Target sequence, the NrdI protein from Bacillota: MKIVYDSRTGLGKQFAQGLGYSCQSVDETLDTMCILVTRNVGLGKIPKTTKQFIKDYSHLIKGIVVNGNKRYGRFYCGAGKQIEAEYGLSVIRRIEGSGTPADALFVKEFIKKVAE

Starting sequence, a 90-residue minibinder: VSKFDRFMRFIGRLMDISPAGGYRDYMDKYDEIFEKYPEPDEDRPDPSFVSPEVLREIIRLTAEFEAVAPPKYRARVRRLIREFEELEAA

Predicted structure:
């Protein structure tokens, strides 16, 4: 199990690194199942880097975490809605900033279920 | 009510108009404007998202859209152009 991050300012990367699993960038080659921590571009759109990663590795992606900000209103974590609609992958958690302890606990418990 | 919050409301109203057929290609042009300007990770909305340069591009493209929009939407599109112009002047 790895945590893969698509992060520009580093907040999604910080969340990924705090989970206690091996982490890597969305740009690196993946060889095992993962949780993808991604972001939005523009107004709730999927980053091109995330689209390419899903295209290459969708069969290994066990869950999606989306970093967002509720001040974006109707566009909050819109990339997550698009990922579910276009690719059928599951968004397991929506976080703000580098996440909370509750966010990290939720994702860790999810990983334990998937790895069993 | 901040300039960012007003901008997000007006964009939301514009997006509500845009799904009607024929002008989905205009939605791609709006996305190109937003993709040129870096969006920060979401806990720190970037004020440059409401920069005069972004607003001018949106106003120009929305005026082009008004000219080809279905008649039933033109009054709403004109109101949105005025709203963006007021944000630019603010």
């Amino acid at each position: 199990m790895k945590i893969v991050y698509d992060s520009r300012t580093g907040l999604g990367k910080q969340f990924a690194q705090g989970l206690g699993y091996s982490c890597q960038s969305v740009d690196e080659t993946l060889d095992t199942m993962c949780i993808l921590v991604t972001r939005n571009v523009g107004l709730g759109k999927i980053p091109k880097t995330t689209k390419q990663f899903i295209k290459d590795y969708s069969h290994l992606i066990k869950g999606i975490v989306v970093n967002g900000n509720k001040r974006y209103g109707r566009f909050y974590c819109g990339a997550g809605k698009q990922i579910e609609a276009e690719y059928g992958l599951s968004v397991i958690r929506r976080i703000e900033g580098s996440g909370t302890p509750a966010d990290a606990l939720f994702v860790k418990e999810f990983i334990k279920k998937v790895a069993e | 009510v901040s300039k960012f919050d007003r901008f997000m409301r007006f964009i939301g109203r514009l997006m509500d108009i845009s799904p009607a057929g024929g002008y989905r290609d205009y939605m791609d042009k709006y996305d190109e404007i937003f993709e040129k300007y870096p969006e920060p990770d979401e806990d720190r909305p970037d004020p440059s998202f409401v920069s005069p340069e972004v607003l001018r591009e949106i106003i120009r493209l929305t005026a082009e859209f008004e000219a080809v929009a279905p008649p039933k939407y033109r009054a709403r599109v004109r109101r949105l152009i005025r709203e963006f112009e007021e944000l630019e002047a603010a």

The site on NrdI consisted largely of loops, with some helix and strand. It included hydrophobic side chains (Val41, Leu43, Tyr72, Phe75), small polar ones (Thr9, Asn40, Asn67, Asn69) and positive charges (Arg8, Lys45, Arg71, Arg74). Every structure and binding effect described here was predicted by computation rather than measured. Each step made substitutions in the binder, starting from the best design so far, and was judged against that design.

## Step 1: Position 39

The loop substitution p.Glu39Met was computed to be neutral and was not kept. It exchanged a carboxylate for a flexible hydrophobic group, but neither the starting design nor the variant could be placed reliably on NrdI.

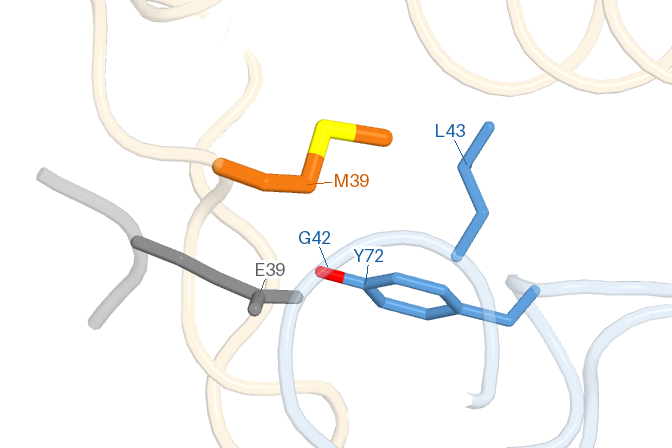
The p.Glu39Met site with the old binder laid onto the new pose, showing the old side chain in gray, the new in orange, and target Gly42, Leu43 and Tyr72 in blue. Only one of the repeated predictions is pictured each time, with dashes for its possible hydrogen bonds; a bond that most other predictions lack is treated as absent in the text.

## Step 2: Position 31

In helix 2, p.Asp31Ser made no appreciable computed difference. Removing this charge left the binding mode unresolved, and the starting design stayed in place.

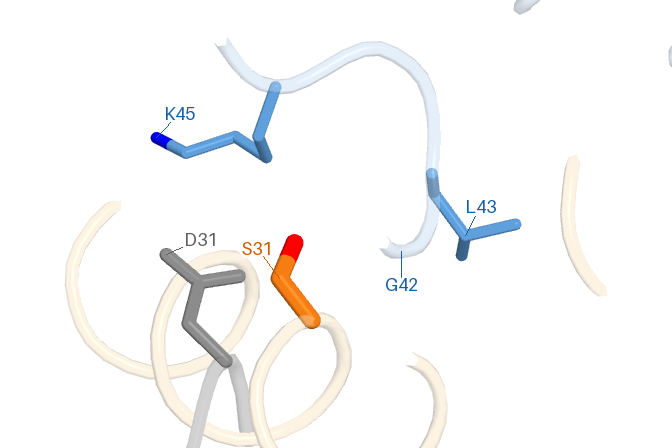
The p.Asp31Ser site beside target Gly42, Leu43 and Lys45.

## Step 3: Three loop positions

Together, p.Glu39Gln, p.Asp43Asn and p.Phe49Ser were computed to be neutral and were set aside. Turning acids into amides and removing an aromatic ring produced no dependable model of the complex.

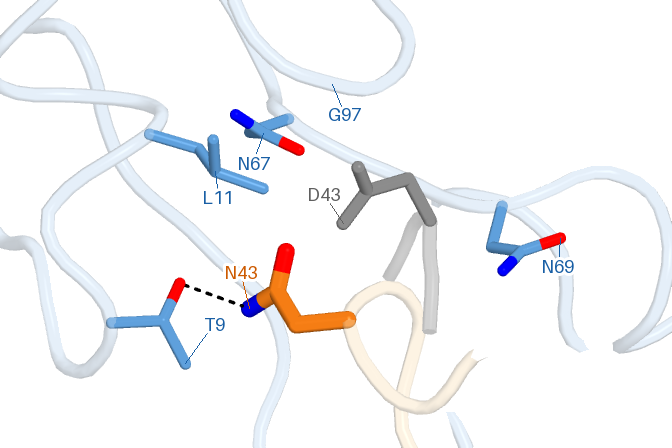
The p.Asp43Asn site with target Thr9, Leu11, Asn67 and Asn69.

## Step 4: Positions 4 and 12

The helix 1 pair p.Phe4Arg and p.Gly12Gln was computed to be unfavorable and was discarded. With the binder's placement uncertain before and after, contacts could not explain the loss.

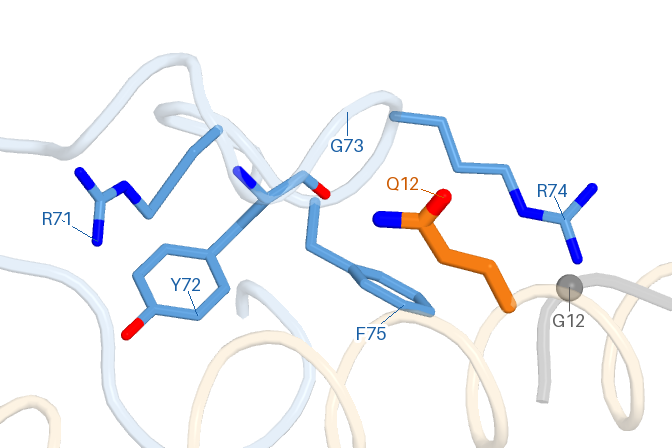
The p.Gly12Gln site near target Arg71 through Phe75.

## Step 5: Positions 12, 27 and 42

Combining p.Gly12Ser in helix 1, p.Met27Tyr in helix 2 and p.Glu42Asp in the loop was computed to be favorable. A well-defined complex now emerged. Binder Ser12 lay against target Arg74 and hydrogen-bonded to it through both backbone and side chain. Binder Asp42 hydrogen-bonded to target Asn40, while the new tyrosine grazed target Lys45.

Short polar side chains can fix a geometry with little loss of freedom, which may have helped, but no substitution could be credited alone. All three were carried forward.

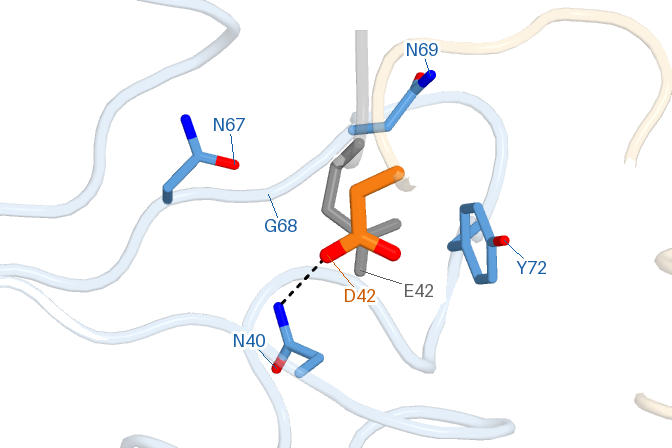
The p.Glu42Asp site among target Asn40, Asn67, Asn69 and Tyr72.

## Step 6: Position 12

On its own, p.Ser12Trp in helix 1 was computed to be unfavorable. Serine had hydrogen-bonded to target Arg74, whereas the tryptophan variant had no reliable placement. The indole probably crowded a spot suited to a small hydroxyl, and serine was retained.

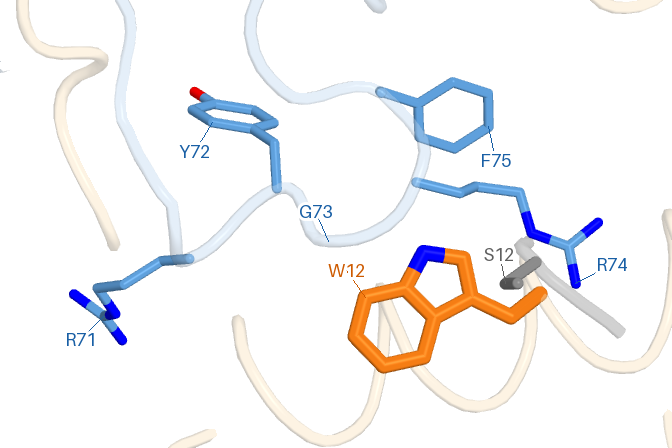
The p.Ser12Trp site facing target Arg71 through Phe75.

## Step 7: Position 31 again

Repeated in the new background, p.Asp31Ser was computed to be favorable and was adopted. Aspartate had formed a salt bridge with target Lys45. Serine still rested against that lysine and also hydrogen-bonded to the backbone of target Leu43. Binder Tyr27 gained its own bond to that backbone and settled against both target residues, although binder Met8 lost contact with target Leu43.

The smaller residue seemingly let helix 2 seat more closely, outweighing the lost ion pair. The contrast with step 2 suggested that this benefit needed an established interface.

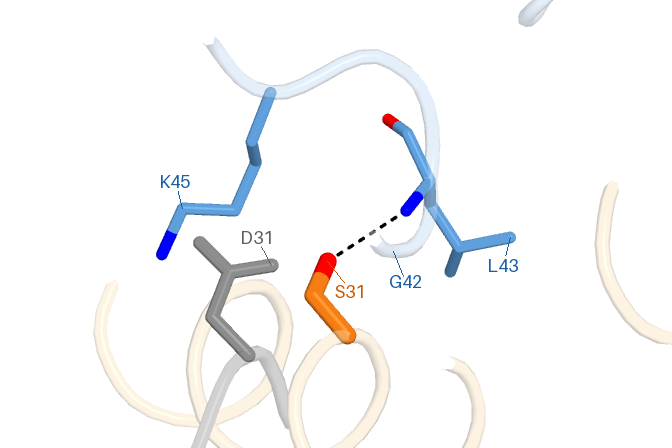
The p.Asp31Ser site against target Gly42, Leu43 and Lys45.

## Step 8: Proline at position 39

The computed effect of p.Glu39Pro was neutral, so glutamate stayed. It had made no persistent contact from its place in the loop, and proline only brushed target Arg8 and Tyr72. Binder Ile11 lost its contact with target Leu43 at no evident net cost.

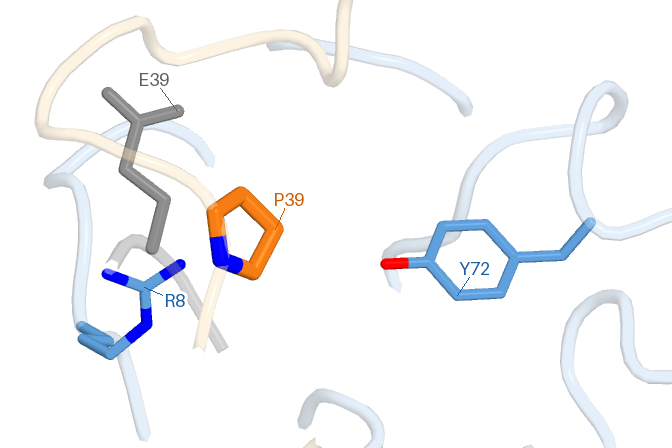
The p.Glu39Pro site with target Arg8 and Tyr72.

## Step 9: Position 8

Shortening a helix 1 side chain with p.Met8Val was computed to be unfavorable. Methionine had reached both Tyr72 and Phe75 of the target, but valine reached only Tyr72, and binder Ile11 came away from target Leu43. The short, branched residue probably covered this hydrophobic patch less well, and it is also a poorer helix former. Methionine was kept.

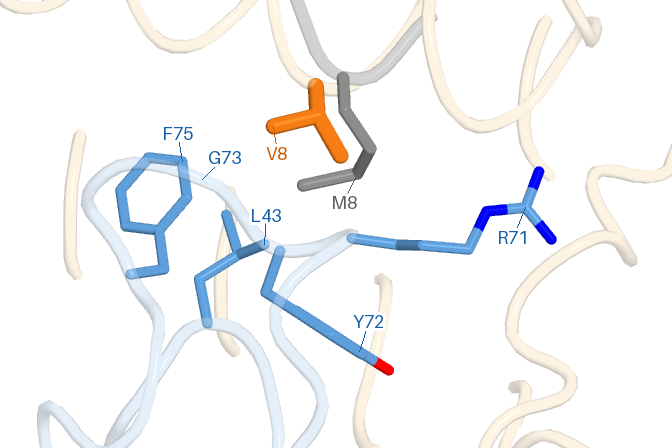
The p.Met8Val site near target Leu43, Tyr72 and Phe75.

## Step 10: Positions 2, 5 and 34

The set of p.Ser2Val near the N terminus, p.Asp5Phe in helix 1 and p.Phe34Ala in helix 2 was computed to be strongly unfavorable and was dropped. Binder Ser2 and Asp5 had held target Arg71 by a hydrogen bond and a salt bridge, respectively, while binder Phe34 had covered target Gly42, Leu43 and Tyr72. The variant had no clear binding mode. Because polar groups and an aromatic ring vanished together, their costs could not be separated.

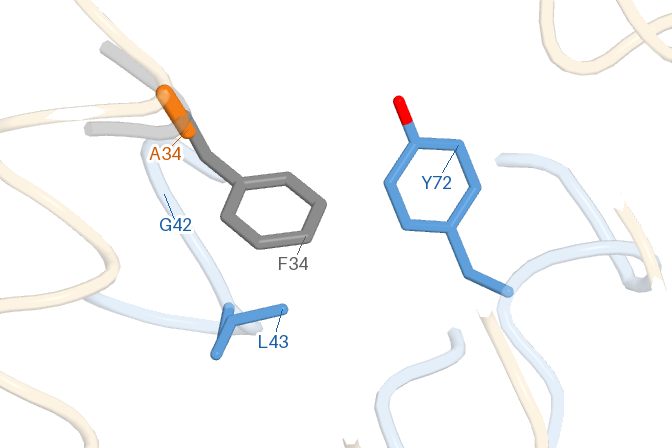
The p.Phe34Ala site, laid onto the earlier design's pose, with target Gly42, Leu43 and Tyr72.

## Step 11: Position 16

Further along helix 1, p.Asp16Thr was computed to be unfavorable. A salt bridge with target Arg74 gave way to a glancing contact, and a new bond from the backbone of binder Glu39 to target Arg8 did not compensate. The negative charge appeared to matter, and aspartate remained.

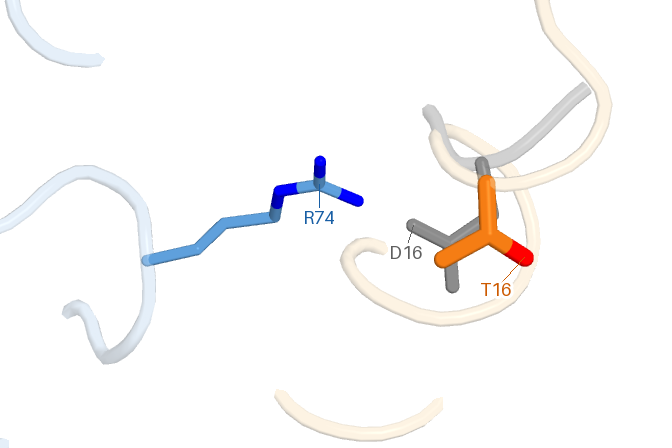
The p.Asp16Thr site opposite target Arg74.

## Step 12: Positions 5, 42 and 44

No net change was computed for p.Asp5Glu in helix 1 with p.Asp42Gly and p.Arg44Leu in the loop, and none was kept. Binder position 5 lost its salt bridge with target Arg71, position 42 its hydrogen bonds with target Asn40 and Asn69, and position 44 its contact with target Thr9. The replacements touched the target only lightly. The contacts did not explain why these losses were tolerated.

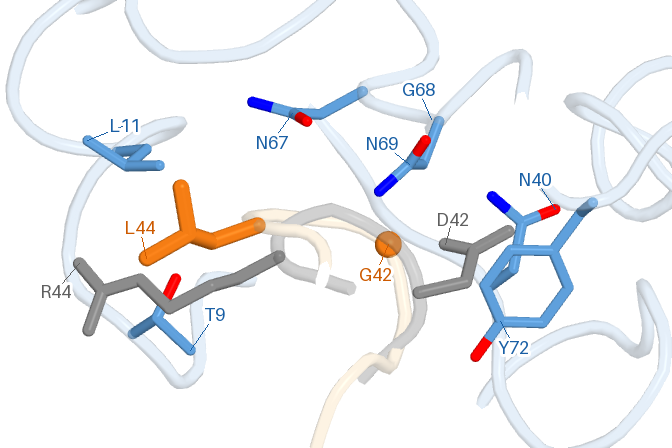
The p.Asp42Gly and p.Arg44Leu sites with target Thr9, Asn40, Asn67, Gly68 and Asn69.

## Step 13: Positions 41 and 43

In the loop, p.Asp41Ser with p.Asp43Leu was computed to be favorable, and both entered the best design so far. Binder Asp41 had formed a salt bridge with target Arg39. Serine instead hydrogen-bonded to target Asn40, paired backbone to backbone with target Asn69 and lay against target Tyr72. At binder position 43, leucine gave up aspartate's hydrogen bond to target Thr9 but still touched that residue, and its backbone bonded to target Asn69.

The backbone of binder Glu39 also gained a bond to target Tyr72, and binder Pro40 and Asp42 engaged target Thr9, while binder Ser2 released target Arg71. The gain plausibly came from reseating the whole loop.

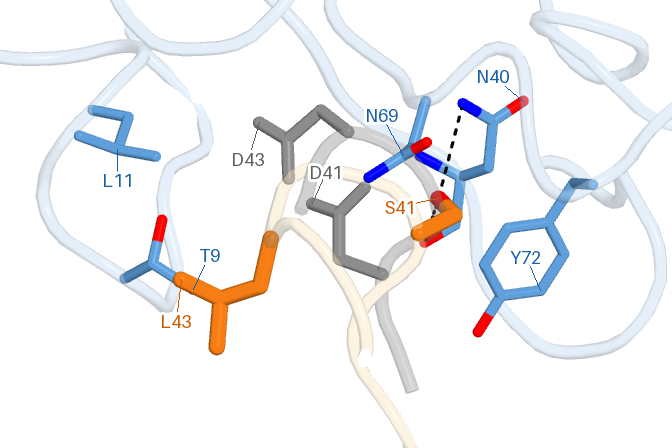
The p.Asp41Ser and p.Asp43Leu sites, old binder laid onto the new pose, with target Thr9, Asn40, Asn69 and Tyr72.

## Step 14: Positions 12, 15 and 41

Introducing p.Ser12Tyr and p.Met15Glu in helix 1 with p.Ser41Tyr in the loop was computed to be strongly unfavorable. The serines had bonded to target Arg74, Asn40 and Asn69, and the methionine had rested on target Phe75. Afterward the binder could not be placed with confidence. Either crowding by the rings or a charge beside the hydrophobic patch could have been responsible, and all three were rejected.

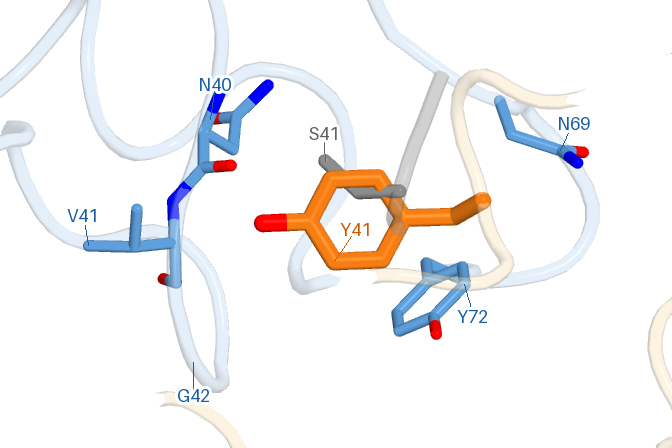
The p.Ser41Tyr site among target Asn40, Asn69 and Tyr72.

## Step 15: Proline at position 39 again

This time p.Glu39Pro was computed to be strongly unfavorable and was discarded. Unlike in step 8, the backbone of binder Glu39 had been bonded to target Tyr72, and the variant lost any well-defined pose. Proline lacks an amide hydrogen and restricts backbone angles, either of which could have conflicted with the loop's new arrangement.

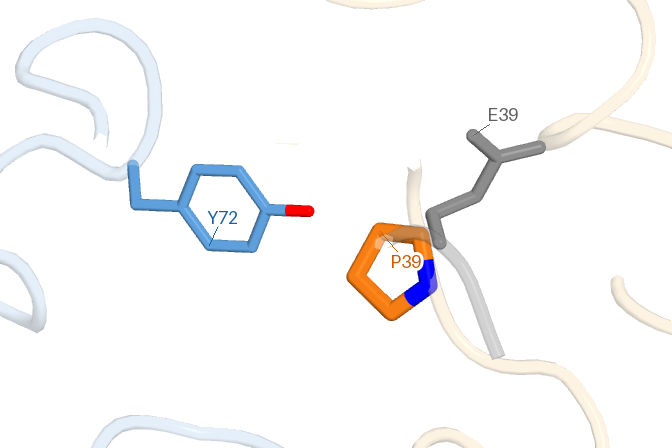
The p.Glu39Pro site beside target Tyr72.

## Step 16: Tyrosine at position 31

In helix 2, p.Ser31Tyr was computed to be markedly unfavorable. Tyrosine touched target Leu43, Lys45 and Phe75, but lacked serine's hydrogen bond to the backbone of target Leu43. The binder shifted, and its Tyr27 lost both its bond to that backbone and its contacts with target Lys45 and Phe75. New contacts, including binder Phe49 against target Leu43, did not offset this. The ring probably displaced its neighbor, and serine stayed.

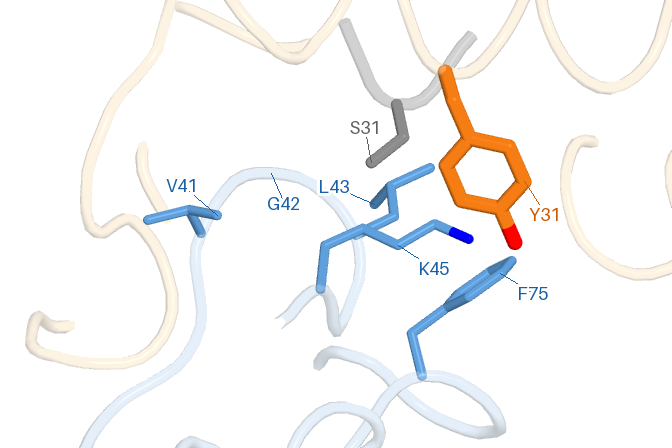
The p.Ser31Tyr site with target Leu43, Lys45 and Phe75.

## Step 17: Position 19

The helix 1 substitution p.Pro19Glu was computed to be favorable and was carried forward. Proline had made no lasting contact, whereas glutamate formed a salt bridge with target Arg74, about a helical turn from binder Asp16. Binder Asp42 also gained a hydrogen bond to target Asn67. Charge pairing was a likely cause, although removing proline may also have steadied the helix.

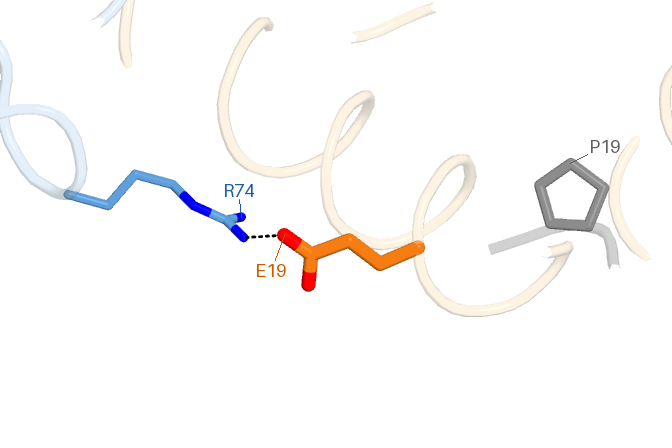
The p.Pro19Glu site, old binder laid onto the new pose, with target Arg74.

## Step 18: Positions 43, 83 and 86

The loop substitution p.Leu43Ser, joined by p.Glu83Leu and p.Glu86Ala in helix 4, was computed to be strongly unfavorable, and the set was dropped. Serine still touched target Thr9, but the backbone bond to target Asn69 disappeared. Binder Pro40, Ser41 and Asp42 lost contacts with target Thr9, Tyr72 and Asn67, respectively. A loosened loop was a plausible explanation, since the helix 4 positions made no persistent contact in either design, but effects on the fold or overall charge could not be excluded.

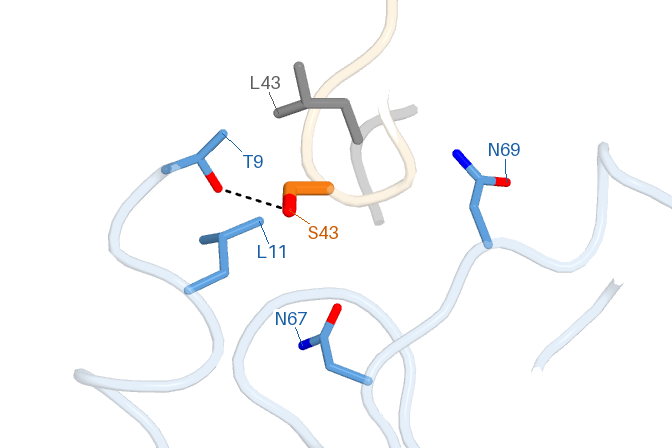
The p.Leu43Ser site near target Thr9, Leu11, Asn67 and Asn69.

## Step 19: Positions 30, 31 and 45

A strongly unfavorable effect was computed for p.Tyr30Val and p.Ser31Trp in helix 2 with p.Pro45Glu in the loop, so none was adopted. Binder Tyr30 had skimmed target Leu43, binder Ser31 had bonded to that residue's backbone, and binder Pro45 had leaned on target Arg71. No dependable complex remained. Excess bulk at position 31 was consistent with step 16, although tryptophan was not tested alone.

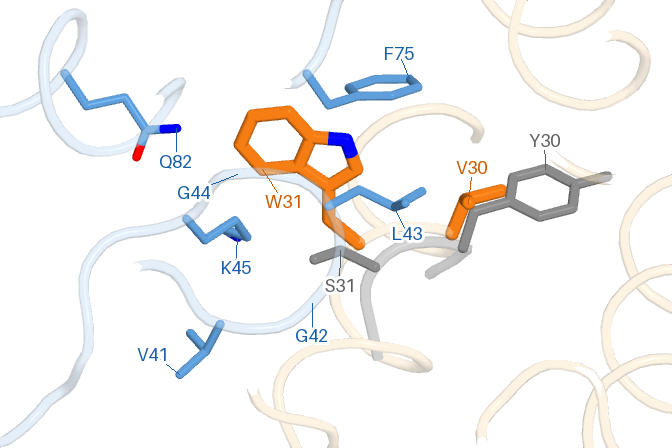
The p.Ser31Trp and p.Tyr30Val sites with target Leu43, Lys45, Phe75 and Gln82.

## The resulting design

The best design overall came from step 17: VSKFDRFMRFISRLMDISEAGGYRDYYDKYSEIFEKYPEPSDLRPDPSFVSPEVLREIIRLTAEFEAVAPPKYRARVRRLIREFEELEAA

It carried p.Gly12Ser, p.Pro19Glu, p.Met27Tyr, p.Asp31Ser, p.Asp41Ser, p.Glu42Asp and p.Asp43Leu. It was computed to be far more favorable than the starting design, and its interface was predicted with confidence.

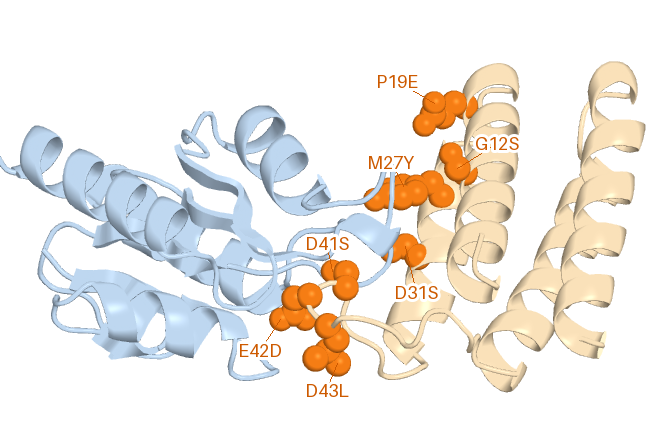
The whole final complex, with the target pale blue, the binder pale orange and side chains that differ from the start as orange spheres.

## What NrdI asked of a binder

On helix 1, the predictions favored sizable hydrophobic residues (Phe4, Met8, Ile11, Met15) over target Tyr72 and Phe75. They also favored surrounding target Arg74 with a small hydroxyl at binder position 12 and acids at 16 and 19. The salt bridge between binder Asp5 and target Arg71 appeared less essential.

On helix 2, the favored arrangement paired Tyr27 with a small Ser31, both bonded to the backbone of target Leu43. Binder Phe34 added hydrophobic cover, and binder Asp28 met target Lys45. In the binder's loop, the predictions favored Ser41, Asp42 and Leu43 as a group along target Thr9, Asn67 and Asn69, with a backbone at position 39 able to bond to target Tyr72.

The predictions argued against bulky residues at binder positions 12 and 31, a short branched residue at 8, loss of the charge at 16, and proline at 39 once the loop was engaged. Replacing binder Met15, Phe34, Ser41 or Leu43 also looked risky, though that evidence came only from combined substitutions.